Designing a minibinder against an Actinomycetes DUF1876 protein

An arginine on one of the target's strands stood out at this site, lying against a tryptophan of the starting binder while pairing with a nearby aspartate. The target was a DUF1876 domain-containing protein from Actinomycetes, and the binder was an 89-residue miniprotein.

Target sequence: MDATTQWNITVDIDEEENNTVANVSVRTPGGVEVTGVGRSNRNPNDPSVPEIGDELAVGRALGNLSERLLHRAERDITSVTGQPSHVHR

Starting binder: DDEEEEEDYRYFLGDNYRAYLITFETAEERKEAYAELKSIEKKAPKGTLKVKESKDKSLLVVLKKKSLGIQSMIWSYLDNFDVEIVRLQ

Folding the sequences together gives this model.
């Protein structure tokens, strides 16, 4: 018997020269893989350090995932109560 | 109908692609988004984007990982909607 619930987040990064797209996904207990997507486009005048593009894209993807999870929670609450709800960060 | 397009999706199931089920708040939004994304698909290089209607106010969206320009265009457009993004692969 497990008294705790664990969620695992997978980060996948697609890179091309000056563009990065990050997919950040979490698998819910129901088996649904909810995803946030974040992007980065490097200005040619900025340092050519791939890790900076990755950090920006992943950070934005995590923020996007957070928003989608909160919005999903709002919709679930509304579904149960029949009333609009507002979930604060 | 969608039977012949369904065979095209078999080429999009490999490790070079990401597939998403994207669910909209309303059927009206899904209809609007389908028209725009299909227009983008028609102009995009073959094998980079595939869009198909699905049930429950959803779209199946398949994107080639290495076509980051197309990826960015799709995600930038979808940012205009409150969507749920479920990763299929």
């Amino acid at each position: 018997m497990d008294a705790t619930t664990q969620w695992n987040i997978t980060v996948d990064i697609d890179e091309e020269e000056n563009n990065t797209v990050a997919n950040v996904s979490v698998r819910t207990p129901g088996g649904v893989e909810v995803t946030g997507v974040g992007r980065s486009n490097r200005n040619p005048n900025d340092p050519s350090v791939p890790e900076i593009g990755d950090e920006l894209a992943v950070g934005r993807a995590l923020g996007n995932l957070s928003e989608r999870l909160l919005h999903r929670a709002e919709r679930d609450i509304t579904s149960v109560t029949g009333q609009p709800s507002h979930v604060h960060r | 109908d969608d039977e012949e397009e369904e065979e095209d999706y078999r080429y999009f199931l490999g490790d070079n692609y990401r597939a998403y089920l994207i669910t909209f708040e309303t059927a009206e939004e899904r209809k609007e988004a389908y028209a725009e994304l299909k227009s983008i698909e028609k102009k995009a290089p073959k094998g980079t984007l595939k869009v198909k209607e699905s049930k429950d106010k959803s779209l199946l969206v398949v994107l080639k990982k290495k076509s980051l320009g197309i990826q960015s265009m799709i995600w930038s457009y979808l940012d205009n909607f409150d969507v749920e993004i479920v990763r299929l692969q």

That arginine was R39. The binder's first strand and third helix lay across the target's sheet, while its fourth strand paired with the target backbone at E33 and T35. All structures and outcomes here were computed, and none was measured. Each mutant was made from the best design so far, called the template, and compared with it.

Mutant 1. When E25Y and E84Y were introduced, the predicted complex was weaker. On the binder's fourth strand, E84 had formed salt bridges with target R72 and R75. Tyrosine packed on target V34 and R72 and hydrogen-bonded to R72, but offered no charge. Binder loop position 25 only grazed the target either way. The lost charge pairing was a likely cause, though the mutations were not separated.

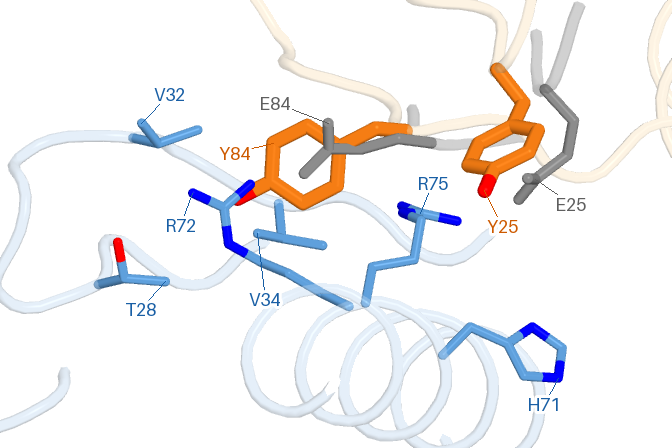
E84Y and E25Y near target V34, H71, R72 and R75, with old side chains in gray, new ones in orange and target residues in blue. In every panel, a dashed line is a polar contact in that particular model; the discussion ignores those that don't recur across predictions.

Mutant 2. After R18W and R87Y, the modelled interface was plausibly as stable as before. Binder R18, on the first strand, had made salt bridges with target D12 and D14, whereas tryptophan spread over D12, I13, D14, V21 and N23. On the fourth strand, Y87 gave up R87's links to target D12 and E33 and contacted R27 and T35. Binder K66 also picked up a salt bridge with D14. The new contacts may have offset the losses, but neither mutation was kept.

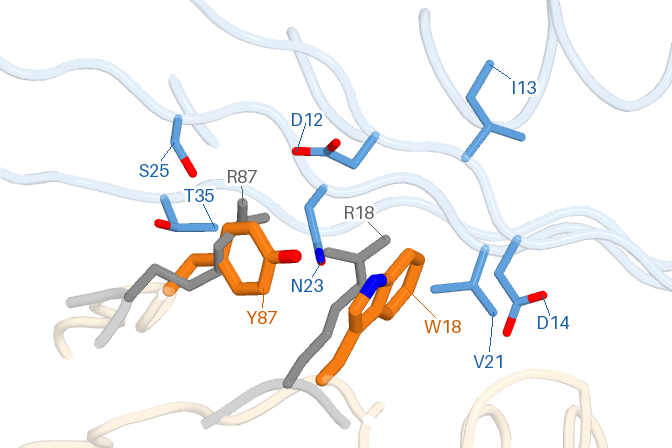
R87Y and R18W with target D12, D14, V21, N23 and T35.

Mutant 3. The R18A variant probably bound far worse, according to the prediction. No reliable pose emerged, so its contacts were unknown. Alanine presumably left target D12 and D14 with neither arginine's charge nor a large side chain to cover them.

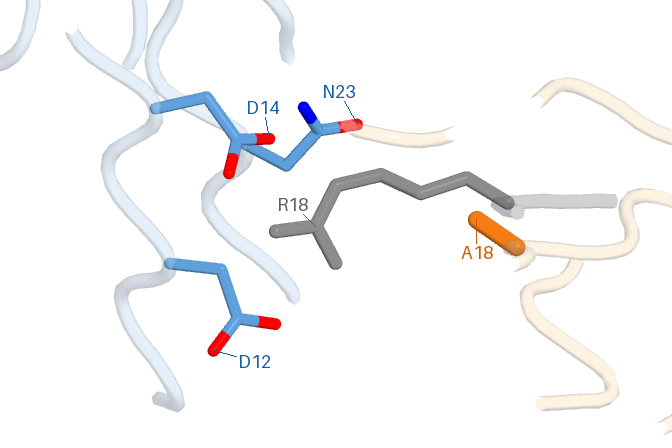
R18A beside target D12, D14 and N23.

Mutant 4. Carrying R18M and L68I, the binder was predicted to be impaired in binding. Methionine removed the charge facing target D12 and D14, while isoleucine reshaped a third-helix residue that had rested on target D14, E15, E16, N19 and V21. The complex could not be placed with confidence, and the blame could not be divided.

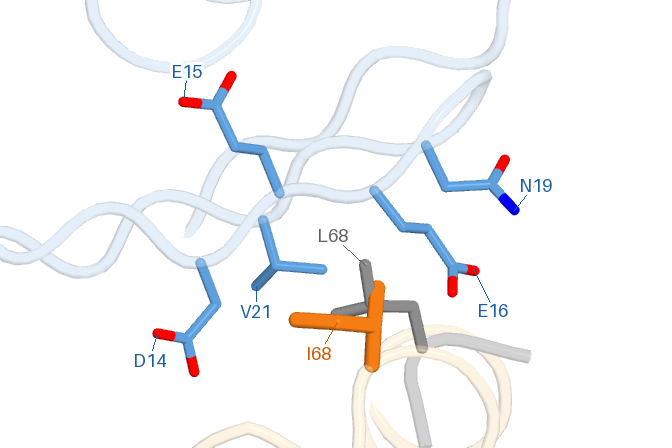
L68I among target D14, E15, E16, N19 and V21.

Mutant 5. With R18N in place, computed binding was weaker than for the template, and the pose was uncertain. Asparagine is polar but short and neutral, so hydrogen-bonding ability alone seemed a poor substitute for arginine's salt bridges to target D12 and D14.

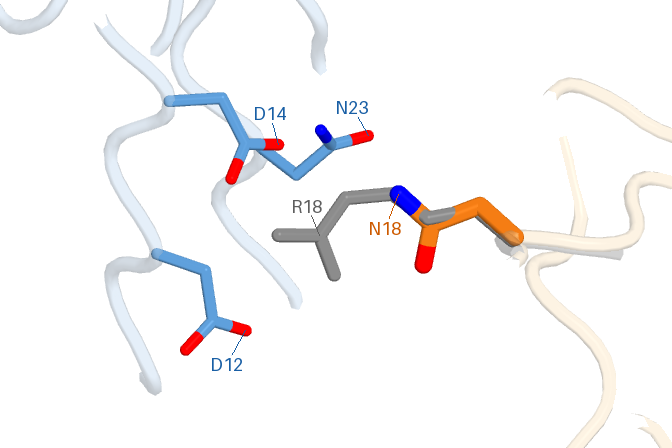
R18N next to target D12, D14 and N23.

Mutant 6. When Y20R went into the template, predicted binding declined sharply. Binder Y20, on the first strand, had packed on target N23 and hydrogen-bonded to it. Arginine gave no trustworthy pose, perhaps because a flexible, charged chain could not replace a flat ring against the sheet.

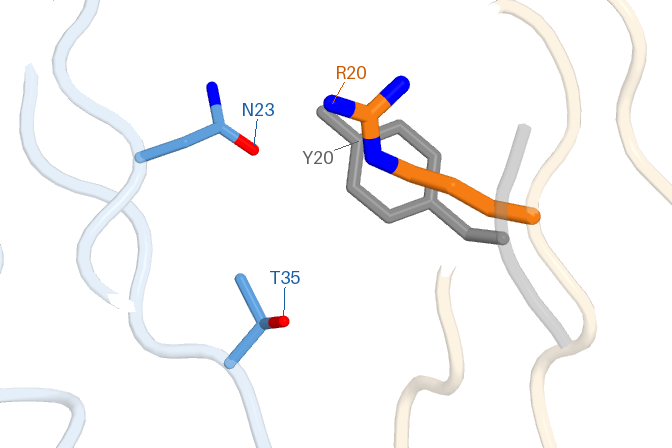
Y20R laid onto the earlier design's pose, with target N23 and T35.

Mutant 7. With L68M, the modelled complex was no different in strength. Methionine kept leucine's packing on target D14, E15, E16, N19 and V21 and also reached T20. This patch apparently accepted another nonpolar shape without rewarding the extra reach, and leucine stayed.

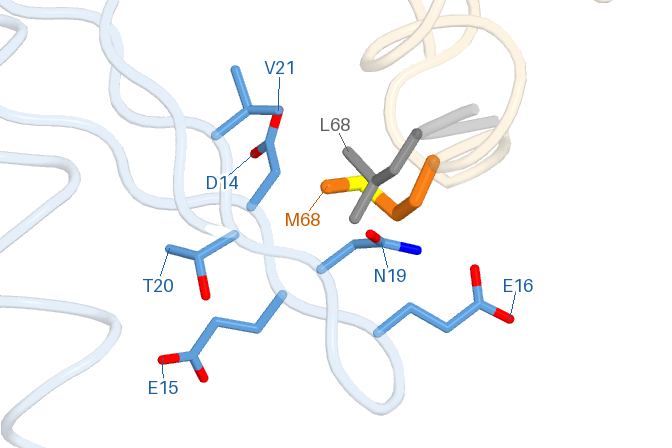
L68M against target D14, E15, E16, N19, T20 and V21.

Mutant 8. After W75Y and V86H, the computed interface was plausibly much less stable, with no dependable pose. W75, on the binder's third helix, had covered target V37 and R39, and V86, on its fourth strand, had packed on target V32. A smaller ring at the first spot or a polar one at the second could have spoiled the fit.

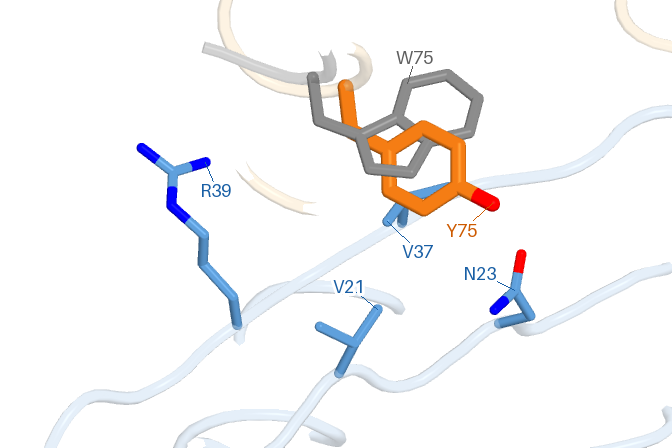
W75Y with target V21, N23, V37 and R39.

Mutant 9. The variant with K65N and D79R was expected to bind far worse. Binder loop residue K65 had only brushed target D14, but D79, on the third helix, had formed a salt bridge with target R39. Setting arginine against arginine suggested repulsion, although the pose was unresolved and K65N may have contributed.

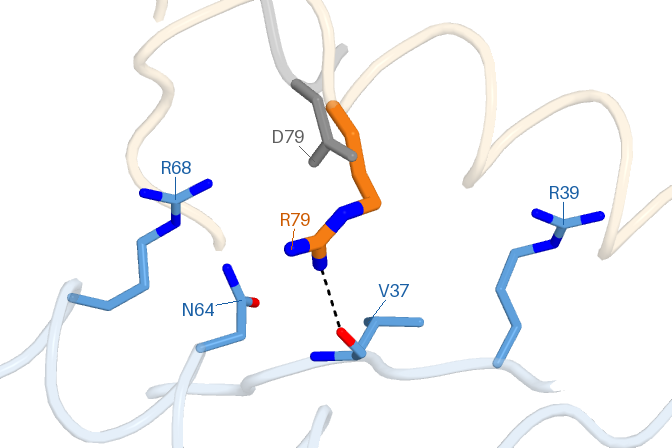
D79R near target V37, R39, N64 and R68.

Mutant 10. Carrying R87K, the binder showed improved predicted binding. Lysine preserved the salt bridge to target D12 and the packing and backbone pairing with E33. It added a salt bridge to E33 and a backbone hydrogen bond to target T35. Its slimmer tip may have fitted better between the acids. This mutant became the template.

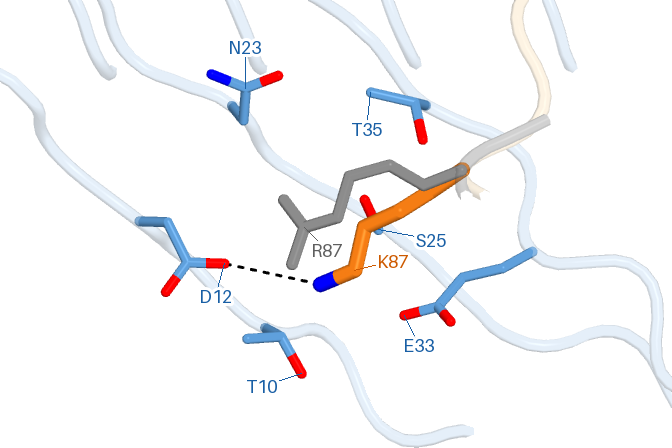
R87K with target D12, S25, E33 and T35.

Mutant 11. With V86A in place, modelled binding was much weaker than for the template. Alanine lost valine's packing on target V32 and hardly reached E33 and T35. Binder K87 lost its backbone pairing with E33, and binder D79 its salt bridge to target R39, despite some new contacts elsewhere. Valine, which favors strands, probably helped hold this edge in position.

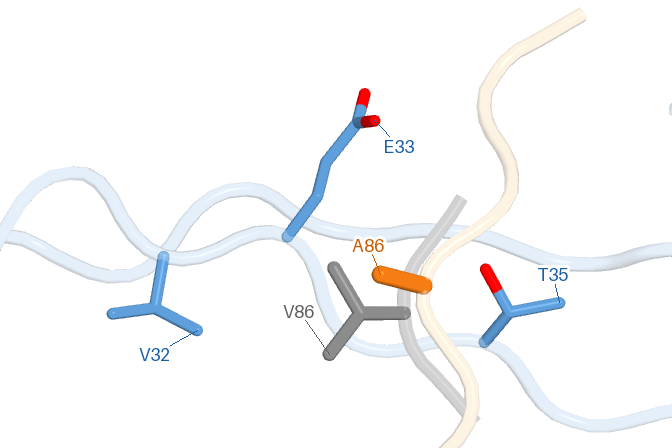
V86A beside target V32, E33 and T35.

Mutant 12. When K87Y was introduced, computed binding fell steeply, and no convincing pose was found. Tyrosine could not supply lysine's salt bridges to target D12 and E33. It had been tolerated in mutant 2, but alongside R18W and against an earlier template, so its cost may have depended on context.

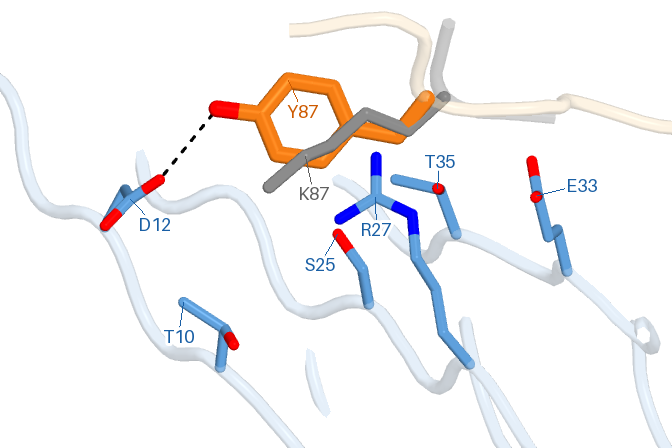
K87Y near target D12, S25, R27, E33 and T35.

Mutant 13. With Y20F, the predicted complex was tighter. Phenylalanine still packed on target N23 without the hydrogen bond, and binder R18 gained packing on target D14. Taken with Y20R, this suggested that the ring mattered more than the hydroxyl. Y20F joined R87K in the template.

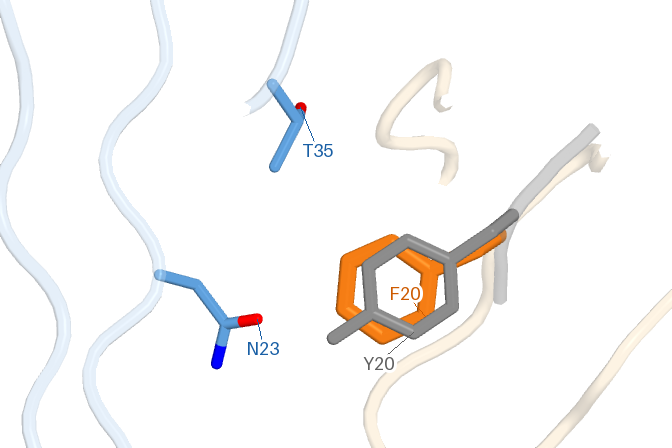
Y20F with target N23 and T35.

Mutant 14. After L68V and S72M, both on the third helix, the modelled interface was plausibly more stable. Valine kept leucine's packing partners and added target T20, and the binder backbone at V68 and G69 hydrogen-bonded to target E16. Binder S72 had scarcely touched target V21 and R39, whereas methionine packed on both and on N19 and N41. Methionine may have filled a gap while valine let the helix settle, but neither was tested alone. Both were carried forward.

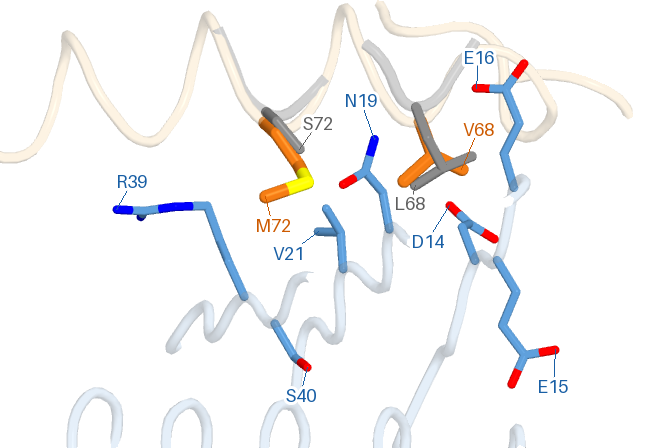
L68V and S72M with target D14, E16, N19, V21 and R39.

Mutant 15. The variant with K65V and D79S probably bound about equally, going by the prediction. Binder position 65 stayed marginal to target D14, and serine gave up the salt bridge to target R39. Binder V68 lost some packing, while binder K66 gained a backbone hydrogen bond to D14 and binder D82 a salt bridge to target R68. The R39 bridge thus looked dispensable in this setting, but the template was unchanged.

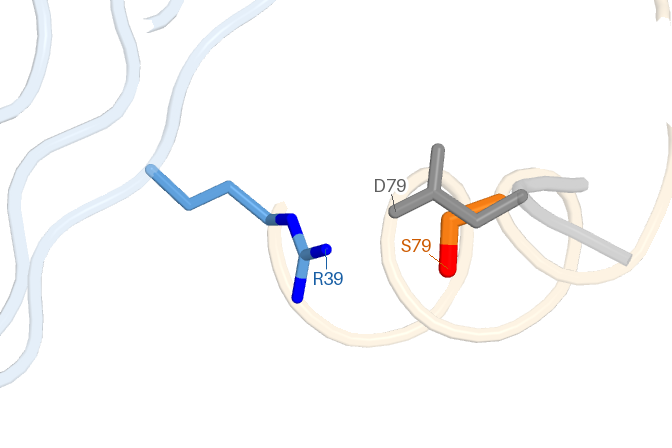
D79S facing target R39.

Mutant 16. Carrying S76Y, the binder was unchanged in predicted binding. Serine, on the third helix, had barely reached target R39, and tyrosine packed against it. With binder M72 and W75 already there, more cover perhaps added little. The mutation was not adopted.

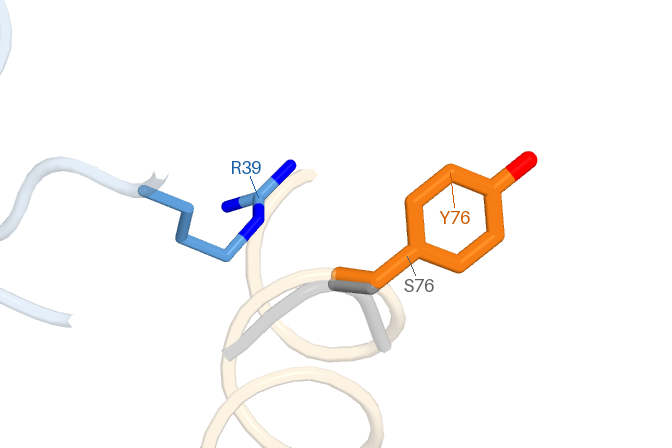
S76Y alongside target R39.

Mutant 17. With G69Q in place, computed binding was about the same as for the template. This third-helix position kept its hydrogen bond to target E16, which ran through the backbone and presumably needed no particular side chain. Binder W75 lost its packing on target R39, a change the local contacts did not explain. Glycine stayed.

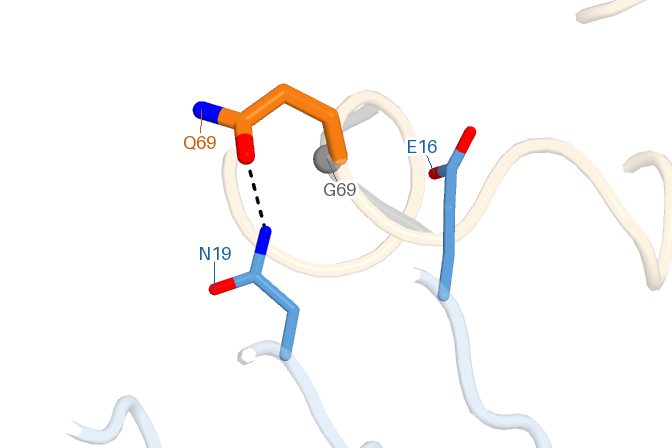
G69Q near target E16 and N19.

The best design overall was mutant 14, which carried Y20F, L68V, S72M and R87K. It was predicted to bind far better than the starting binder, with a confidently modelled interface.

Final binder: DDEEEEEDYRYFLGDNYRAFLITFETAEERKEAYAELKSIEKKAPKGTLKVKESKDKSLLVVLKKKSVGIQMMIWSYLDNFDVEIVKLQ

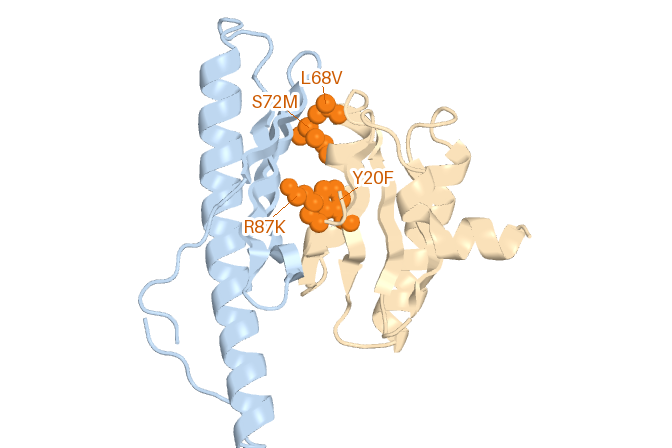
The whole final complex, with the target in pale blue, the binder in pale orange and side chains that differ from the start as orange spheres.

For this target, the predictions favored positive charge facing its acidic D12, D14 and E33, supplied by binder R18 and K87. They also favored phenylalanine at binder position 20 against target N23, and valine at 86 against target V32, within a strand paired to the target backbone. On the binder's helix, V68 and M72 were preferred as a pair, covering the sheet from target D14 to N41. Binder W75 over target V37 and R39, and binder E84 opposite target R72 and R75, looked worth keeping, though each was changed only alongside another mutation.

The predictions argued against small neutral residues at binder position 18, arginine at 20, alanine at 86, tyrosine alone at 87 and, less certainly, a positive charge at 79 facing target R39. Larger side chains at binder positions 69 and 76 brought no predicted benefit.